The surface covered by the binder was a patch of helices and neighbouring loops on a PTS EIIB type-3 domain-containing protein from Streptococcus. Methionines were plentiful there, interspersed with glycines, small polar residues and lysines.

The target had the sequence: MTKTIVLACSAGMSTSMLVTKLRKSAETKGYDYHIYAVPTSELPEELAKEDISGIFLGPQVAFQKDTILDLVKDKDIHVEVINMMDYGTMNADKIIEQIKSVVE

The starting binder, a nanobody (VHH), had the sequence: QVQLVESGGGLVQAGGSLRLSCAASGFTRGILLMAWYRQAPGKQRELVAAIFIEGSPMYADFVKGRFTISRGNAKNTVYLQMNSLSVEDTAVYYCATLIAIGDDITELYWGQGTQVTVSS

Predicted starting complex, target first:
């Protein structure tokens, strides 16, 4: 069963590149994840239309974690901040394992 | 070929300040972020601070507001202002840049490092 994973980051080229690397890492490892990114401001609309398993915050928006936890408090959704070292180096293989450890 | 030139390291007394500079050149694709890492003797290299191309900075927890990463007027230059230095900050500081070289391919480039030594 496919798990939907949302990266909540600032929009930009670096976010699109990370999503692409994560999709390839998940595919290579055989993890059935649907991965995409949205700005934190779009999360309410996204939650209304998708059955999301986990929200993973970029370190630059980590200060919003409590707000996002409140937003999903009535849902079974994991919220976690992506490891700063792995995010800064775009280490998709390590980030995918962080995601797996949280949502499975 | 990508080159990163660090400067600003040296010997400083505890409580003092240093400003590190890094200039990047020789790339044909866009820079995604520029960063400072450090490696103390016997320890693994660790991220100190990074700044994304859109200007957002991030800092390791140990920085605790003492360091500030910033971009220069030239888009390929980054600085690290280090204040309230302590002996635990002694390390080789490396400039790094993450560059997109393909649709889903990135490469991390490193400078040669600049020594920062904090004496008591």
């Amino acid at each position: 069963m496919t798990k939907t994973i949302v990266l909540a980051c600032s929009a930009g080229m670096s976010t699109s590149m990370l999503v692409t690397k994560l999709r390839k890492s998940a595919e290579t490892k055989g993890y059935d994840y649907h991965i995409y990114a949205v700005p934190t401001s779009e999360l309410p609309e996204e939650l209304a239309k998708e059955d999301i398993s986990g929200i993973f915050l970029g370190p630059q928006v980590a200060f919003q974690k409590d707000t996002i936890l409140d937003l999903v408090k009535d849902k079974d959704i994991h919220v976690e901040v992506i490891n700063m070292m792995d995010y800064g180096t775009m280490n998709a293989d390590k980030i995918i394992e962080q995601i797996k450890s949280v949502v499975e | 070929q990508v080159q990163l030139v660090e400067s600003g390291g040296g010997l400083v007394q505890a409580g003092g300040s240093l400003r590190l500079s890094c200039a990047a050149s020789g790339f044909t694709r866009g820079i995604l972020l520029m960063a400072w890492y450090r490696q103390a003797p016997g320890k693994q290299r660790e991220l100190v601070a990074a700044i994304f191309i859109e200007g957002s900075p991030m800092y390791a927890d140990f920085v605790k507001g003492r360091f500030t990463i910033s971009r220069g007027n030239a888009k390929n230059t980054v600085y690290l202002q280090m204040n309230s230095l302590s002996v635990e900050d002694t390390a080789v500081y490396y400039c790094a840049t993450l560059i997109a070289i393909g649709d889903d391919i990135t490469e991390l480039y490193w400078g040669q490092g600049t020594q920062v030594t904090v004496s008591s």

All structures and effects described here were predicted, and none rested on a binding measurement. Residues were numbered sequentially along each chain, not by an antibody scheme. Each design introduced replacements into the best binder so far, termed the reference, and was compared with it.

The first design combined L to R at position 33 in CDR1 with M to I at position 58 in CDR2. Neither original residue had assignable contacts, because the starting nanobody could not be placed reliably on the target. With these replacements, the binder ranked below the reference in predicted binding. Its placement was also uncertain, leaving the cause open.

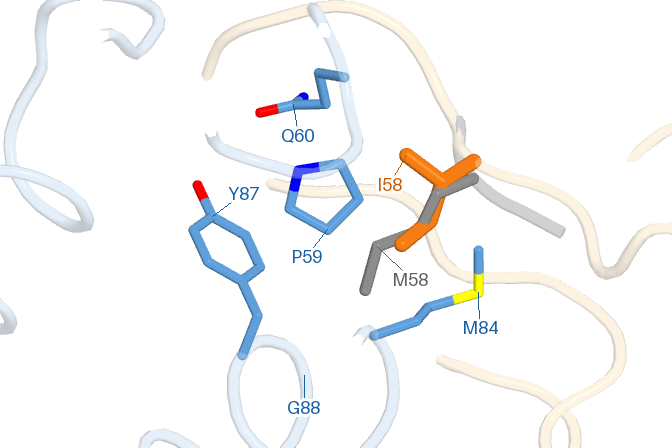
M to I at binder position 58 is shown with the old side chain gray, the new one orange, and target P59, Q60, M84, Y87 and G88 blue. In every panel, a dashed line is a polar contact in that particular model; the text goes by what most predictions agree on, which may be fewer bonds.

Two conservative CDR3 replacements followed, D to E at position 104 and I to L at position 105. Owing to this pair, the modelled complex weakened. Charge and hydrophobicity were preserved, so side-chain length or shape may have mattered.

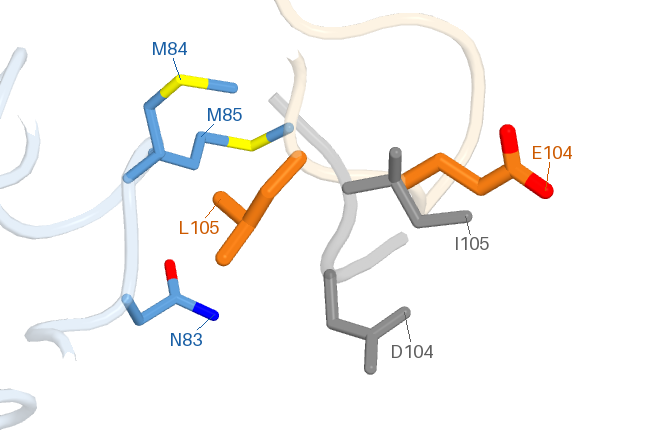
Binder D104 to E and I105 to L are overlaid beside target N83, M84 and M85.

The next design carried L to Q at position 32, Y to E at position 59 and D to G at position 104, one in each CDR. The binder bearing them was predicted to underperform the reference. No dependable binding geometry emerged to explain why.

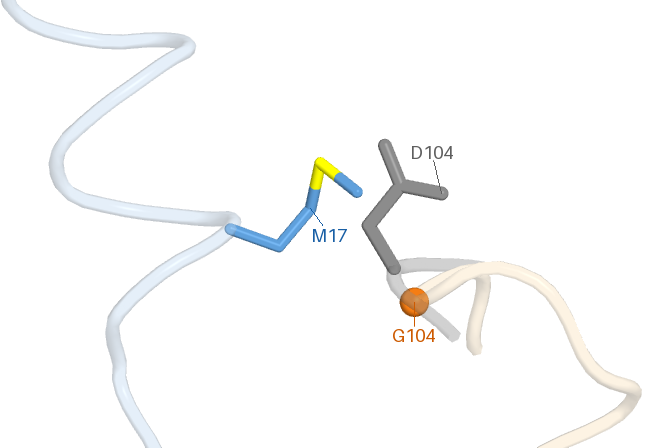
Binder D104 to G is overlaid near target M17.

M to I at position 58 was then paired with T to L at position 106 in CDR3. Set against the reference, this variant was a weaker predicted binder. Leucine removed a hydroxyl group and isoleucine added branching near the backbone, but their effects could not be separated.

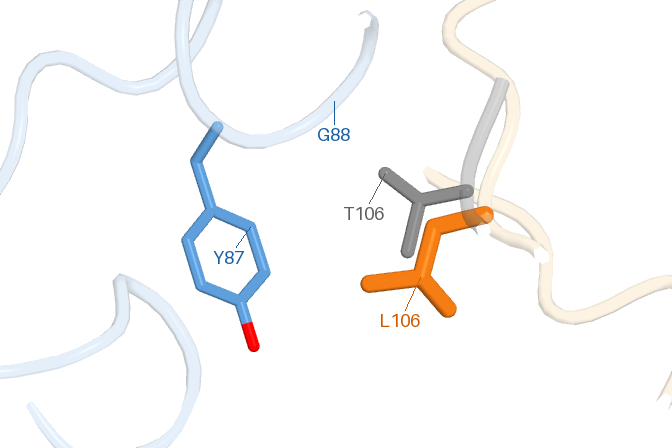
An overlay shows binder T106 to L with target Y87 and G88.

Within CDR3, L to Y at position 98 accompanied I to A at position 105 and T to V at position 106. The resulting binder fell below the reference in the predictions. Bulk had been redistributed along the loop, with no clear indication of how it met the target.

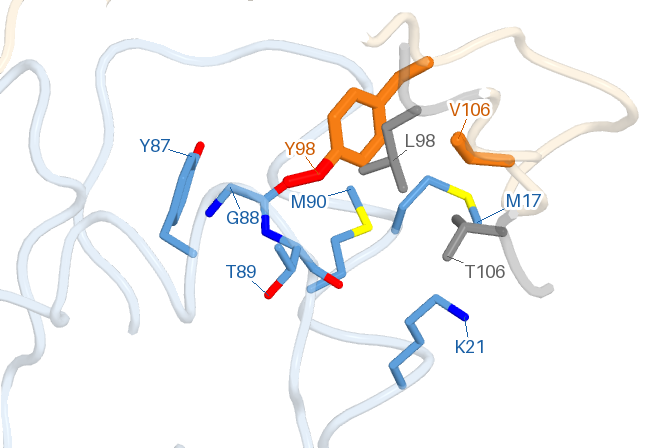
Binder L98 to Y and T106 to V appear with target M17, K21, T89 and M90.

Another design exchanged acidic residues, with E to D at position 54 in CDR2 and D to E at position 103 in CDR3. The computed complex weakened as a result. Since net charge was unchanged, the reach of one or both carboxylates may have been relevant.

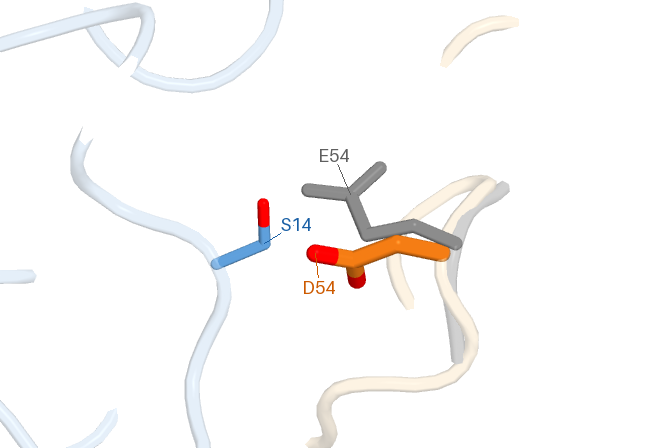
Binder E54 to D is overlaid beside target S14.

M to I at position 58 was next joined by Y to P at position 59 and, in CDR3, A to V at position 100. This binder was expected to underperform the reference. Proline lacks a backbone hydrogen-bond donor and might have disturbed the strand leaving CDR2.

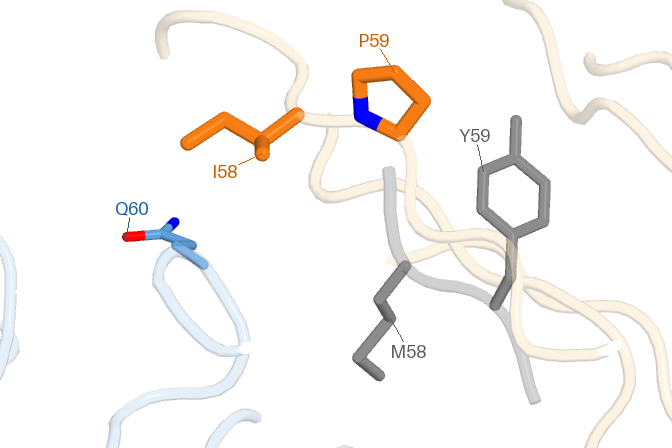
An overlay shows binder M58 to I and Y59 to P near target Q60.

Isoleucine entered two loops through L to I at position 32 and T to I at position 106. Compared with the reference, the variant was computed to bind more weakly. Its orientation remained unresolved despite the added hydrophobicity.

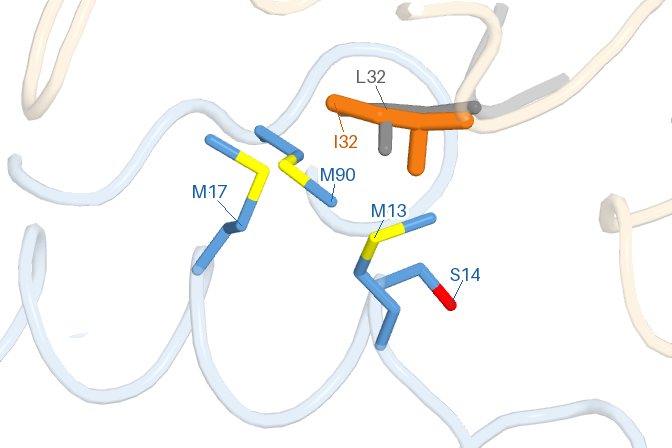
Binder L32 to I is shown among target M13, S14, M17 and M90.

A further design combined L to S at position 32, M to Q at position 58 and D to M at position 104. With these, predicted binding ranked below that of the reference. Two hydrophobic side chains and a charge were lost together, and any could have contributed.

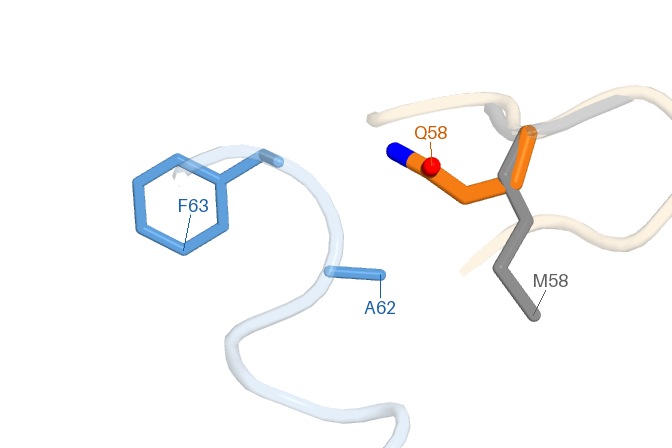
Binder M58 to Q is overlaid near target A62 and F63.

E to T at position 54 came with M to L at position 58 and D to S at position 104. Together they weakened the predicted complex. Removing two acids might have reduced attraction to a lysine-bearing surface, although no trustworthy contacts supported this reading.

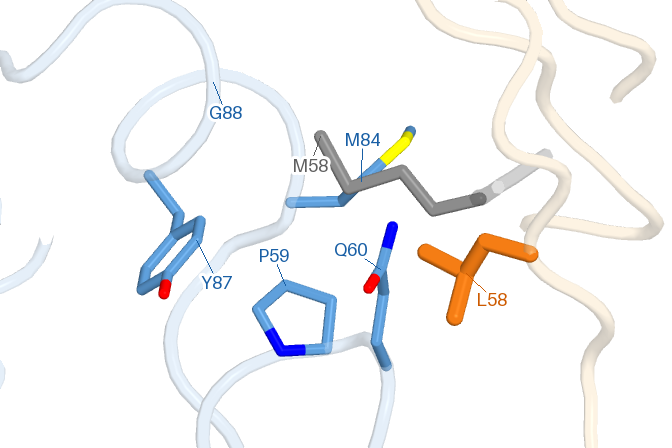
Binder M58 to L appears with target P59, Q60, M84 and Y87.

The following design introduced E to R at position 54 and S to Q at position 56 in CDR2, plus L to I at position 108 in CDR3. It underperformed the reference in the computation. Charge reversal and added bulk in CDR2 were possible causes.

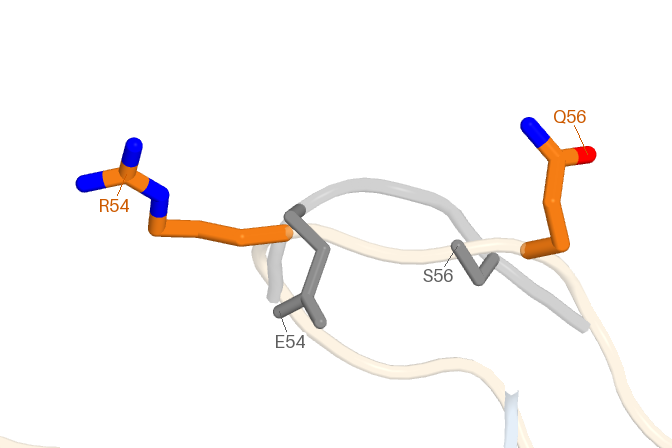
Binder E54 to R and S56 to Q are overlaid, with no target residue near enough to draw.

L to N at position 32 was combined with E to W at position 54 and L to V at position 98. Relative to the reference, this variant was a weaker modelled binder. Its docking was too uncertain to implicate any one replacement.

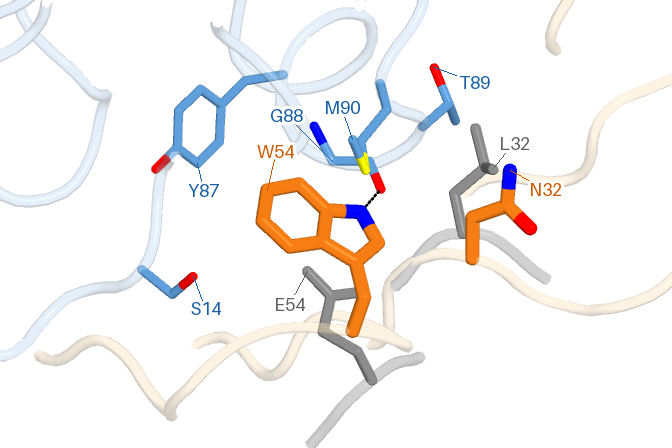
An overlay shows binder E54 to W and L32 to N with target S14, Y87 and M90.

Another combination comprised L to S at position 32, E to D at position 54 and M to N at position 58. The predictions placed this binder below the reference, which was still the starting sequence. All three side chains had shortened, but no settled interface linked this to the loss.

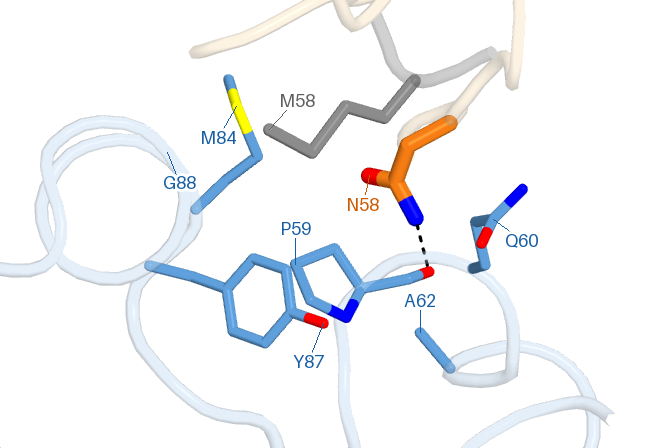
Binder M58 to N is shown beside target P59, Q60, M84 and Y87.

The next design paired R to D at position 29 in CDR1 with P to T at position 57 in CDR2, neither having assignable contacts beforehand. Owing to these replacements, the predicted complex strengthened greatly, and the design became the reference. The nanobody now adopted a defined position, yet its D29 had no consistent partner and its T57 only grazed target Q60. Direct contacts therefore did not explain the gain. Removing proline may have freed CDR2 to fit the surface, or the charge reversal may have improved long-range electrostatics.

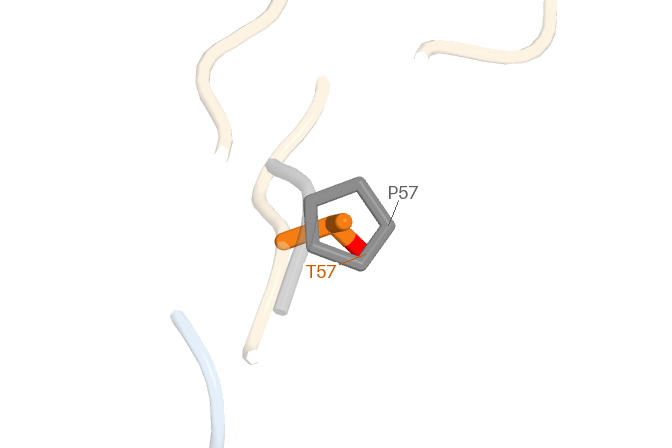
Binder P57 to T is shown, with no target residue near enough to draw.

On this background, S to N at position 56 accompanied D to K at position 104. Binder S56 had rested against and hydrogen-bonded to target Q60, while binder D104 had lain against target K24 in a salt bridge. The binder bearing both replacements was predicted to underperform the reference by a wide margin. It no longer had a reliable placement. Lysine probably turned attraction to target K24 into repulsion, although asparagine may also have disrupted the hydrogen bond.

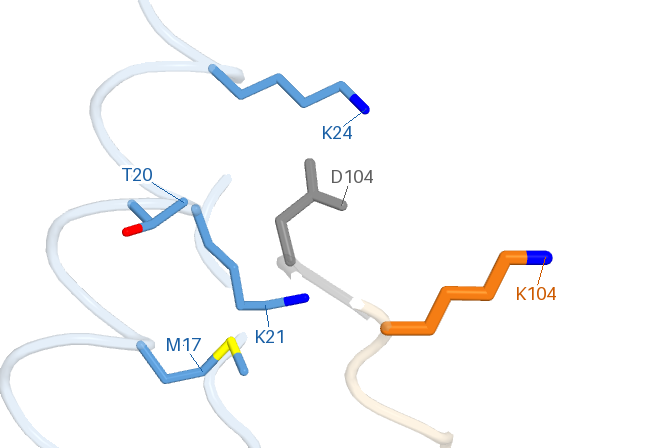
Binder D104 to K is overlaid beside target M17, T20, K21 and K24.

E to D at position 54 was then paired with L to T at position 108. Binder E54 had hydrogen-bonded to target S10 and S14, whereas binder L108 had only brushed target T89. Set against the reference, the variant was a far weaker predicted binder. Its position on the target became indeterminate. Aspartate, one methylene shorter than glutamate, plausibly could not reach the serines, though a contribution from position 108 was not excluded.

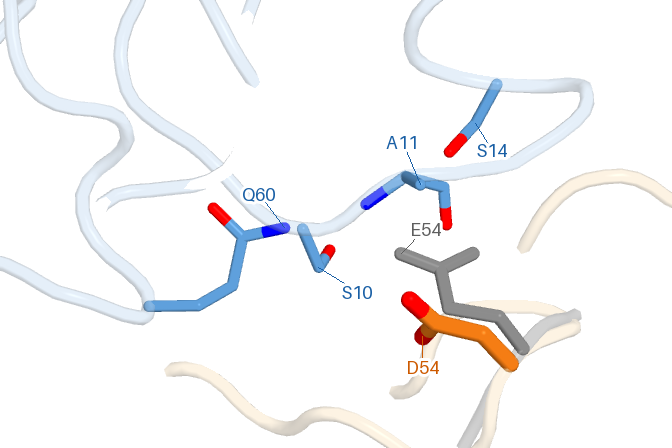
An overlay shows binder E54 to D with target S10, A11, S14 and Q60.

A further design made L to N at position 33, F to W at position 52 in CDR2 and I to E at position 105. Binder L33 had lain against target G88, binder F52 had contacted target Q60 and Y87, and binder I105 had skimmed target M17. With these replacements, the binder ranked far above the reference in predicted binding, and all three were carried forward.

Binder N33 now hydrogen-bonded to the backbone of target G88, binder W52 spread across target S14, Y87, G88 and M90, and binder E105 formed a salt bridge with target K24. The unchanged binder E54 also gained contact with target G12 and a hydrogen bond to the backbone of target S14. The amide seemed suited to the accessible backbone of a glycine, the larger ring to a broad, partly nonpolar patch, and the acid to the lysine, but their individual shares were unresolved.

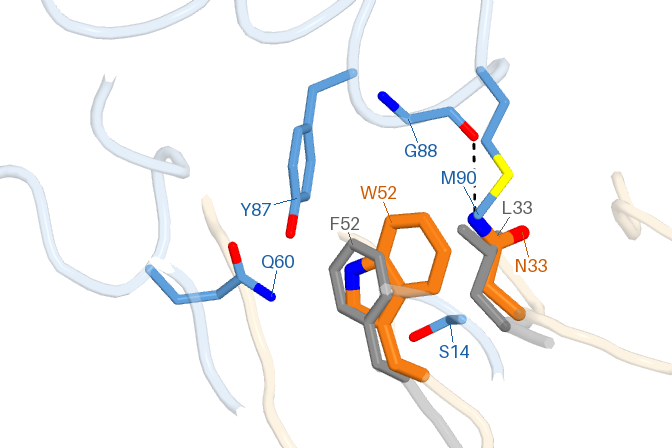
Binder F52 to W and L33 to N appear with target S14, Q60, Y87, G88 and M90.

W to F at position 52 was next combined with I to T at position 53. The tryptophan had covered target S14, Y87, G88 and M90, and the isoleucine had made marginal contact with target M13. Owing to this pair, the modelled complex weakened. Phenylalanine met target S14, Q60 and Y87 but not G88 or M90, and threonine found no lasting partner. Binder E54 also lost its contact with target G12 and its hydrogen bonds to target S14. This suggested that tryptophan both filled the patch and helped seat the glutamate, although position 53 could also have been responsible.

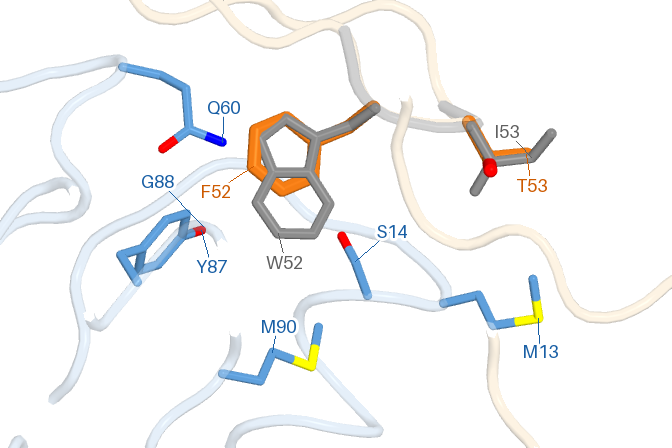
Binder W52 to F and I53 to T are shown among target M13, S14, Q60, Y87, G88 and M90.

S to Q at position 56 was paired with M to Y at position 58. The serine had hydrogen-bonded to target Q60, and the methionine had nestled against target P59, M84 and Y87. Compared with the reference, this variant was computed to bind far more weakly. Glutamine leaned on target S10 and Q60 without the hydrogen bond. Tyrosine kept the methionine's partners, added target Q60, and hydrogen-bonded to the backbone of target M84 and G88. These additions did not explain the decline, which may have reflected the lost serine bond or crowding by two larger side chains.

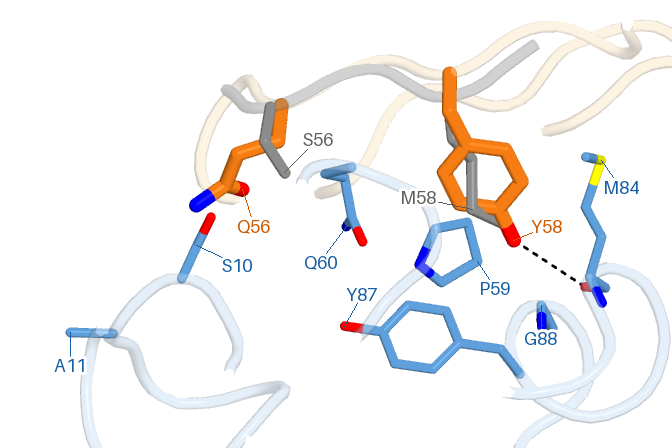
Binder M58 to Y and S56 to Q appear with target S10, P59, Q60, M84, Y87 and G88.

The best design overall carried R to D at position 29, L to N at position 33, F to W at position 52, P to T at position 57 and I to E at position 105. It ranked far above the start in predicted binding, with a confidently modelled interface.

Its sequence was: QVQLVESGGGLVQAGGSLRLSCAASGFTDGILNMAWYRQAPGKQRELVAAIWIEGSTMYADFVKGRFTISRGNAKNTVYLQMNSLSVEDTAVYYCATLIAIGDDETELYWGQGTQVTVSS

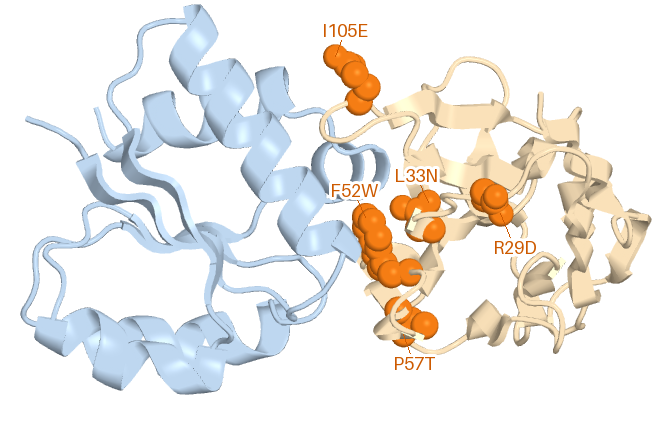
The whole final complex is shown with the target pale blue, the binder pale orange, and side chains differing from the start as orange spheres.

Taken together, the predictions favored an interface centred on CDR2. This meant a large aromatic at binder position 52 over target Y87, G88 and M90, a glutamate at 54 long enough to reach target S14 and the adjacent backbone, a small hydroxyl at 56 for target Q60, and a flexible hydrophobe at 58 against target P59, M84 and Y87. Around this core, they favored an amide at 33 for the backbone of target G88 and acids at 104 and 105 for target K24, with binder T106 hydrogen-bonding to target K21. Binder L32 and L98 covered target M90, while framework Y37 and L47 met target M85 and M84, respectively. Aspartate at 29 and threonine at 57 were favored as a pair, apparently indirectly.

Because replacements always came in groups, the cautions remained inferences. The predictions disfavored designs that placed a positive charge opposite target K24, shortened or removed the acid at binder position 54, shrank the ring at 52, enlarged the serine at 56 or replaced the methionine at 58, even where new contacts appeared.